Designing a minibinder for an ATP-dependent DNA ligase family protein

The target is a protein containing an ATP-dependent DNA ligase family domain, and the sequence shown may be only one domain of it. The site comprises its N-terminal segment and a neighbouring surface of prolines, leucines and acidic residues.

Target sequence: MSVHPSSDAPRVLPVLSPMLAVIGPPPGPEAEAEYAYETLWNGARVIVHLPGNGSLQLLAGNGMDVTDQYPELQALAALLPGPEAVLDGEIVARDLEGRPSVQRLQQRMSLHHPDAIAHGARDLPVRLMLFDILHLGEPTVHLPYTARRDLLDDLALAGPAVAVPAAWPSMAAEAMEQSAIEGYDGVVAKRLTSPYLPGRRSRDWIKIKHLDSDTDTDK

Starting binder, 94 residues: GVSYEELEREAREITKEIIELLRKNGFIVRKLGVPGMLAVRKNGNSPPVLIIVRPPYDESKTEVEVIVDGRKENREEIVRILEEFERRYRRRKQ

Here is the predicted structure of the unmutated complex.
């Protein structure tokens, strides 16, 4: 055996575009058990780069660096400050009642001056919902969804600004109910055996929105 | 040479020995969901160090690789312990 400590020099992490979902239809009844179900987040997609030096970089889906917009998310670097990693997640904002607020997120995204950003981080904090892992010391995109989730869950990434939300293997109804209770638009079905496909749209990920029963006419 | 299957078996054995060794040295060792991947902490609040035990990707190499990734101040003691283990392990294999 041979021991290989990591270099003190910054390592070049892979630049990976977010995997994209198709919009329905849901898996048929025979295929439902082949998927896990996760909340469909109403936020801003980000790829998180942790080069292992105590810093963090946030890249939007279009590759724009948004790191300076969300200083409260630097807390993730403290939770995983050593290993190099690339994570997939969604930045969400919530109102005072804990419901998703696109309006609060848009307010945060519009801040450009450092003082305004710092005040926004205190008064309008966002949370980063992490749902996939693309690199942990080495690439993980080729692992099946189940293995990537096991890795991500085992890192125990949790804090006021960061969460790894639940997944419901084969349990679409429970995921849909929880999504509705929390005020989100639906769920994403993710095929249990699927690799991560950077930048690609695939039926391995399927967005499933709540029925129109949530319209104003249902009040 | 050495087959990939033999290297895989050796990697599993080395992983078990590394877990025991680091726990005896007071580290908290968590097995991650991929064989040979470990998260190692000095205590519950310290930053983790990642250890990956695997066959070499380079087919011309015949030794299991032990990768240690983490913040320098956290990994230095672990590296010293594992380098001492490496020397003992090589003597056993001779």
């Amino acid at each position: 055996m041979s021991v290989h400590p990591s270099s003190d020099a910054p390592r070049v992490l892979p630049v990976l575009s977010p995997m994209l979902a198709v919009i329905g239809p849901p898996p048929g009844p025979e295929a439902e058990a082949e998927y896990a179900y996760e909340t469909l987040w109403n936020g801003a997609r980000v790829i998180v780069h942790l080069p292992g030096n105590g810093s963090l970089q946030l890249l939007a889906g279009n590759g724009m660096d948004v790191t300076d917009q969300y200083p409260e998310l630097q807390a993730l670097a403290a939770l995983l400050p050593g290993p190099e990693a690339v994570l997939d997640g969604e930045i969400v904002a919530r109102d005072l009642e804990g419901r998703p607020s696109v309006q609060r997120l848009q307010q945060r995204m519009s801040l450009h001056h450092p003082d305004a950003i710092a005040h926004g981080a205190r008064d309008l904090p966002v949370r980063l919902m992490l749902f996939d892992i693309l690199h942990l010391g080495e690439p993980t995109v080729h692992l099946p969804y189940t293995a990537r989730r096991d890795l991500l869950d085992d890192l125990a990434l949790a804090g006021p600004a960061v969460a790894v939300p639940a997944a419901w293997p084969s349990m679409a109804a429970e995921a849909m109910e929880q999504s509705a209770i929390e005020g989100y638009d639906g769920v994403v079905a993710k095929r249990l055996t699927s690799p991560y496909l950077p930048g690609r749209r695939s039926r391995d990920w399927i967005k499933i929105k709540h029925l129109d029963s949530d319209t104003d006419t249902d009040k | 040479g050495v087959s990939y299957e033999e290297l895989e078996r050796e990697a599993r054995e080395i992983t078990k020995e590394i877990i025991e060794l680091l726990r005896k040295n007071g580290f908290i060792v968590r097995k991650l969901g991929v064989p040979g991947m470990l998260a190692v902490r000095k205590n519950g609040n310290s930053p983790p160090v990642l250890i990956i035990v695997r066959p070499p990707y380079d087919e011309s190499k015949t030794e299991v690789e032990v990768i240690v990734d983490g913040r320098k101040e956290n990994r230095e003691e672990i590296v010293r312990i594992l380098e001492e283990f490496e020397r003992r392990y090589r003597r056993r294999k001779q």

The binder's fourth strand pairs with the target's N-terminal strand, with the binder's second helix alongside. Its second and third strands and nearby loops meet target P81, P83, L136, E138 and L151. All structures and outcomes here are computed predictions, and none comes from an experiment. Each variant is made from the parent, the best design so far, and compared with it.

1. Problem: What does R71M do in a binder loop? Solution: The variant ranks better and becomes the parent. The arginine only grazes target G52, G54, P81 and G82, whereas methionine settles against P81 and G82. Proline and glycine offer no charge to pair with, so a flexible nonpolar side chain probably suits them better.

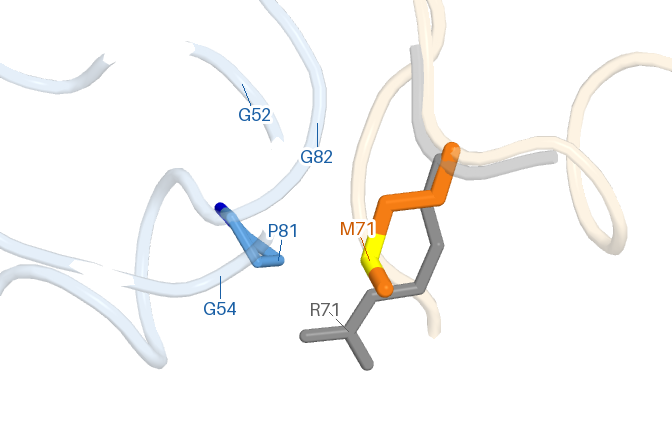
R71M near target G52, G54, P81 and G82, with the old side chain in gray, the new one in orange and target residues in blue. These views use one predicted model apiece and draw its polar contacts as dashes; a bond that most other predictions lack is treated as absent in the text.

2. Problem: How does V66I fare in the binder's fourth strand? Solution: Computed binding goes down. Both residues contact target M1 and V3 and form backbone hydrogen bonds with S2 and H4, but binder E86 loses its hydrogen bond to the V3 backbone. The extra carbon may crowd the space between strand and helix.

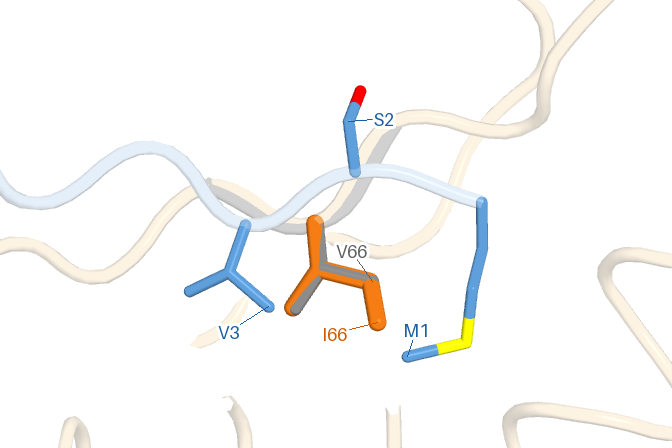
V66I beside target M1, S2 and V3.

3. Problem: What about V66P at the same position? Solution: It ranks far worse, and valine stays. The complex cannot be modelled with confidence, so the new contacts are unknown. Proline lacks a backbone amide hydrogen and fits poorly within a strand, so it probably disrupts the pairing with target S2 and H4.

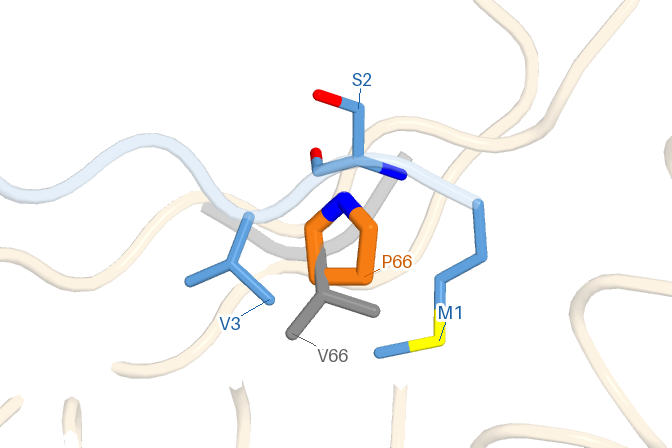
V66P with target M1, S2 and V3.

4. Problem: Does F85Y, in the binder's second helix, alter the ranking? Solution: The variant ranks about the same and is not kept. Either ring lies against target M1, and the added hydroxyl finds no hydrogen-bond partner on the target. Elsewhere, binder K72 loses its packing against target D8 at little apparent cost.

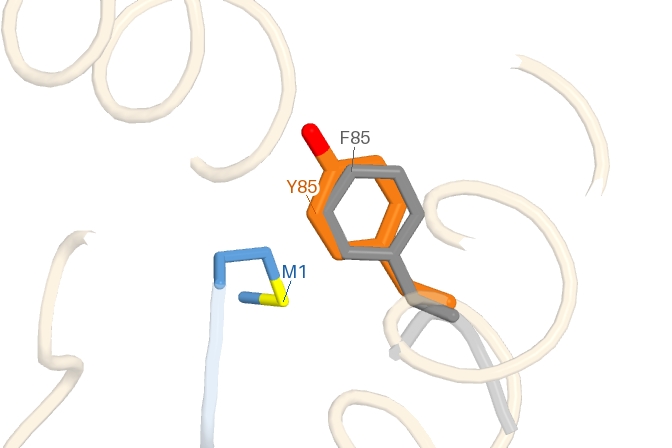
F85Y next to target M1.

5. Problem: What follows from E65Q, which removes a charge from the fourth strand? Solution: This variant ranks worse. Glutamine rests against target H4 as glutamate does, but binder I67 no longer touches that histidine. Looser packing around H4 may be responsible, though the contacts at position 65 itself offer no explanation.

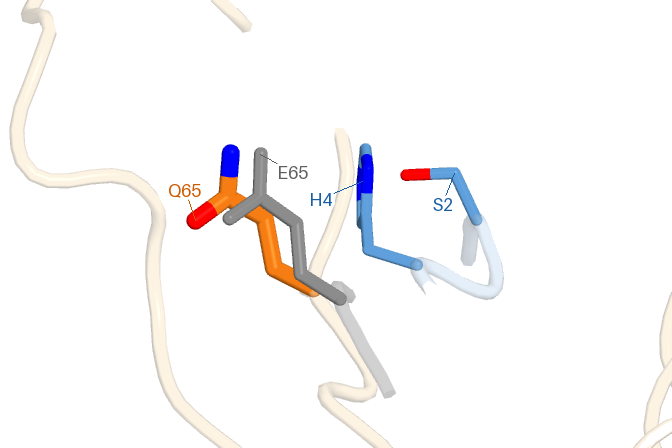
E65Q alongside target S2 and H4.

6. Problem: Further along that strand, what is the effect of V68I? Solution: Computed binding is essentially unchanged, and the parent stands. Isoleucine preserves the backbone bonds to target H4 and S6 and reaches V3. However, binder L82 and E83 lose contact with V3, and K72 stops packing against target D8, so the gains and losses may cancel.

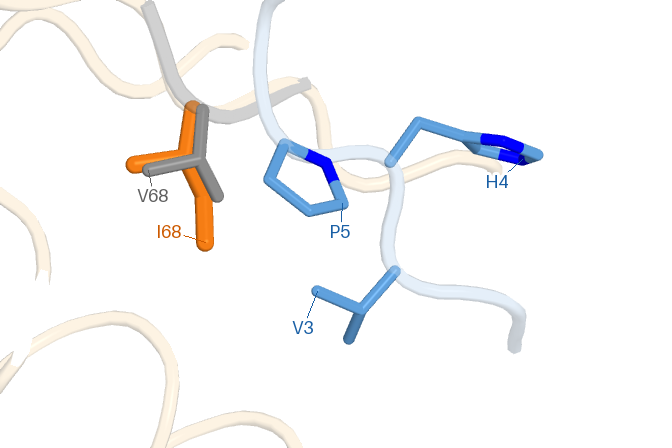
V68I with target V3, H4 and P5.

7. Problem: How does the design respond to R75F in its second helix? Solution: It ranks worse. Arginine forms a hydrogen bond to the target S6 backbone and a salt bridge with D8. Phenylalanine can do neither and leans on target P5 instead, while binder K72 also loses its packing and salt bridge with D8. The ring seems a poor exchange for this polar network.

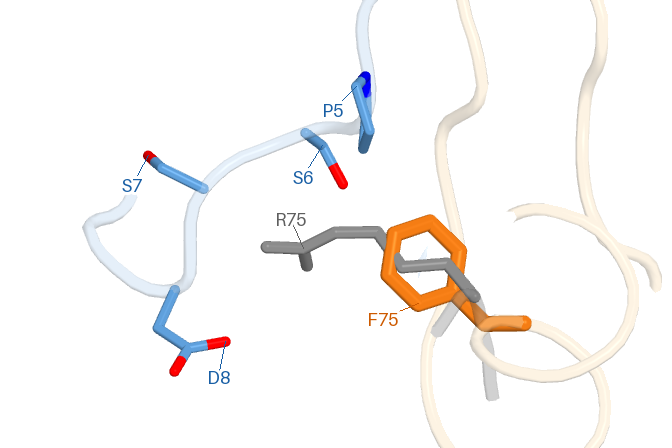
R75F near target P5, S6, S7 and D8.

8. Problem: What happens when E86K reverses a charge on the same helix? Solution: The ranking hardly moves, and glutamate is retained. Lysine still touches target M1 and V3 but gives up the S2 contact and the hydrogen bond to the V3 backbone. Binder V79 and E83 also lose contact with target P5 and V3, respectively. These contacts appear dispensable in this setting.

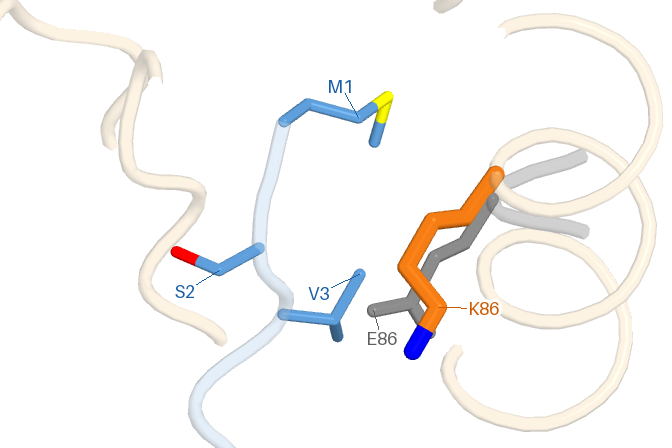
E86K beside target M1, S2 and V3.

9. Problem: What does D69I bring to the end of the fourth strand? Solution: Computed binding goes down sharply. Although near the negative charge of target E84, the aspartate hydrogen-bonds to that residue's backbone, forms a salt bridge with R11 and touches S6. Isoleucine instead meets target P83, G137 and E138. Distant contacts change too: binder V34 moves from target L151 to P144, M37 trades L136 for L143, and binder R41 replaces G33 in hydrogen bonding to target D154. The aspartate, which stays, probably helps set the whole binder's position.

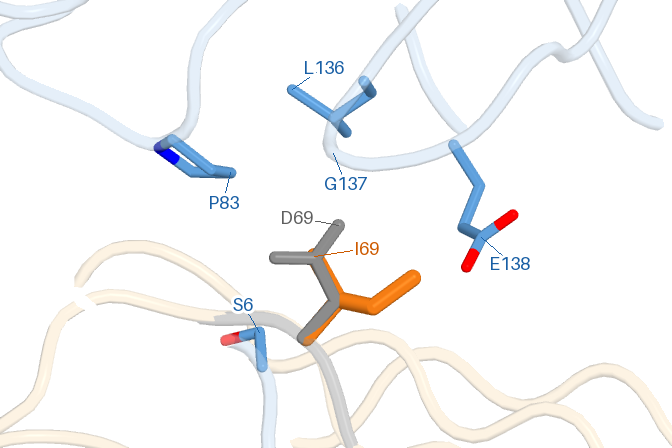
D69I, with the old binder laid onto the new pose, near target S6, P83, L136, G137 and E138.

10. Problem: How does M37F, in the binder's second strand, compare? Solution: Computed binding goes up, and M37F joins R71M in the parent. Methionine touches target L136 and L151. Phenylalanine keeps only L151, but binder V34 now reaches target A147 as well. The rigid ring may help seat the neighbouring loop against this nonpolar face of the target helix.

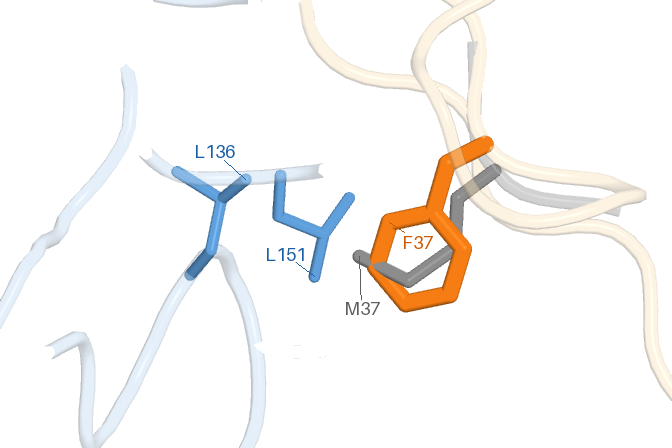
M37F with target L136 and L151.

11. Problem: In that loop, what comes of V34A? Solution: The variant ranks worse. Valine spans target A147 and L151, while alanine reaches only L151, and binder F37 loses that leucine. Further away, binder V79 and L82 lose target P5 and V3, R75 gains packing with P5 and S6, and binder E76 approaches the like-charged target D8. Valine's bulk seems to support the surrounding fit.

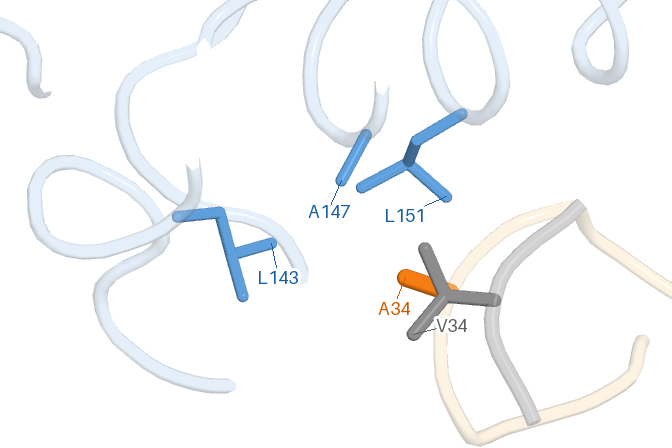
V34A near target L143, A147 and L151.

12. Problem: Back on the fourth strand, what does E65R do? Solution: It ranks about level with the parent and is not carried forward. Arginine keeps the packing against target H4 and adds a hydrogen bond to it. Other contacts are exchanged: binder E63 gains a hydrogen bond to target S2, for example, while M71 loses target P81. Since a positive residue is tolerated here, loss of negative charge alone is unlikely to explain E65Q.

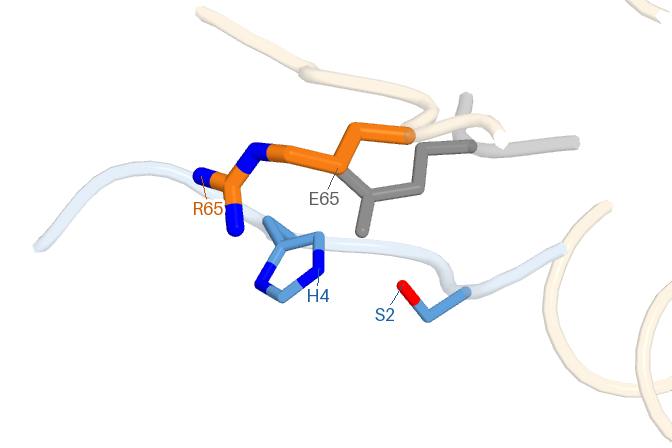
E65R alongside target S2 and H4.

13. Problem: Where does K31L, in the binder's first strand, leave the design? Solution: Computed binding goes down, so lysine remains. Both side chains merely brush target D154, and the contacts do not explain the result.

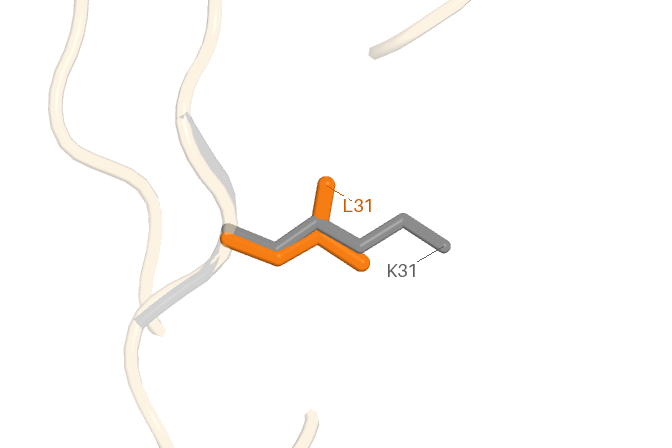
K31L, with no target residue close enough to be drawn.

14. Problem: What is the result of A39M in the second strand? Solution: The variant ranks far better and becomes the parent. Alanine makes no consistent contact with the target, whereas methionine extends to target P83. The longer nonpolar side chain probably fills vacant space beside the proline and shields it from water.

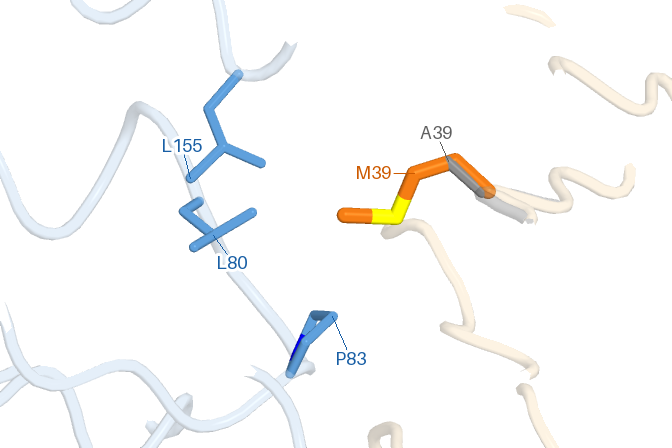
A39M with target L80, P83 and L155.

15. Problem: With M37F and A39M now present, how does R75F fare? Solution: It again ranks worse, and arginine stays. The ring contacts target P5 and S6, but the hydrogen bond to the S6 backbone disappears, as do the salt bridges from binder R75 and K72 to target D8. The same result in a different parent strengthens the inference that these polar contacts matter.

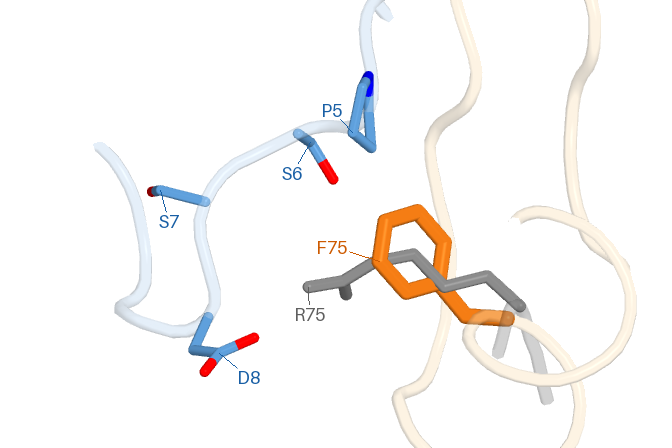
R75F beside target P5, S6, S7 and D8.

The best design overall is R71M+M37F+A39M. It ranks far better than the starting binder, and its interface is predicted with confidence.

Final sequence: GVSYEELEREAREITKEIIELLRKNGFIVRKLGVPGFLMVRKNGNSPPVLIIVRPPYDESKTEVEVIVDGMKENREEIVRILEEFERRYRRRKQ

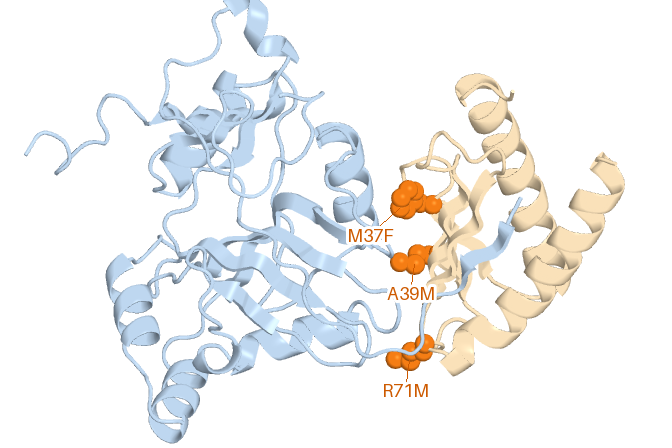
The whole final complex, with the target in pale blue, the binder in pale orange and the side chains of R71M+M37F+A39M as orange spheres.

The predictions favor a binder whose strand, through V64, V66 and V68, pairs with the backbone of target S2, H4 and S6, while a helix covers target M1 and V3. They favor charged anchors just beyond that pairing: aspartate at binder position 69 for target R11 and the E84 backbone, and arginine at 75, accompanied by K72, for target D8.

On the adjacent surface, they favor nonpolar side chains with enough reach: methionine at 39 for target P83, which brings the largest predicted gain, methionine at 71 for P81, phenylalanine at 37 for L151, and valine at 34 for A147 and L151. Binder substitutions F85Y, V68I, E86K and E65R are tolerated without clear benefit. The predictions argue most strongly against proline at 66 and isoleucine at 69, and also against V66I, E65Q, R75F, V34A and K31L. Added nonpolar bulk is therefore favored only where the target seems to have nonpolar surface to spare, and disfavored where it displaces a salt bridge.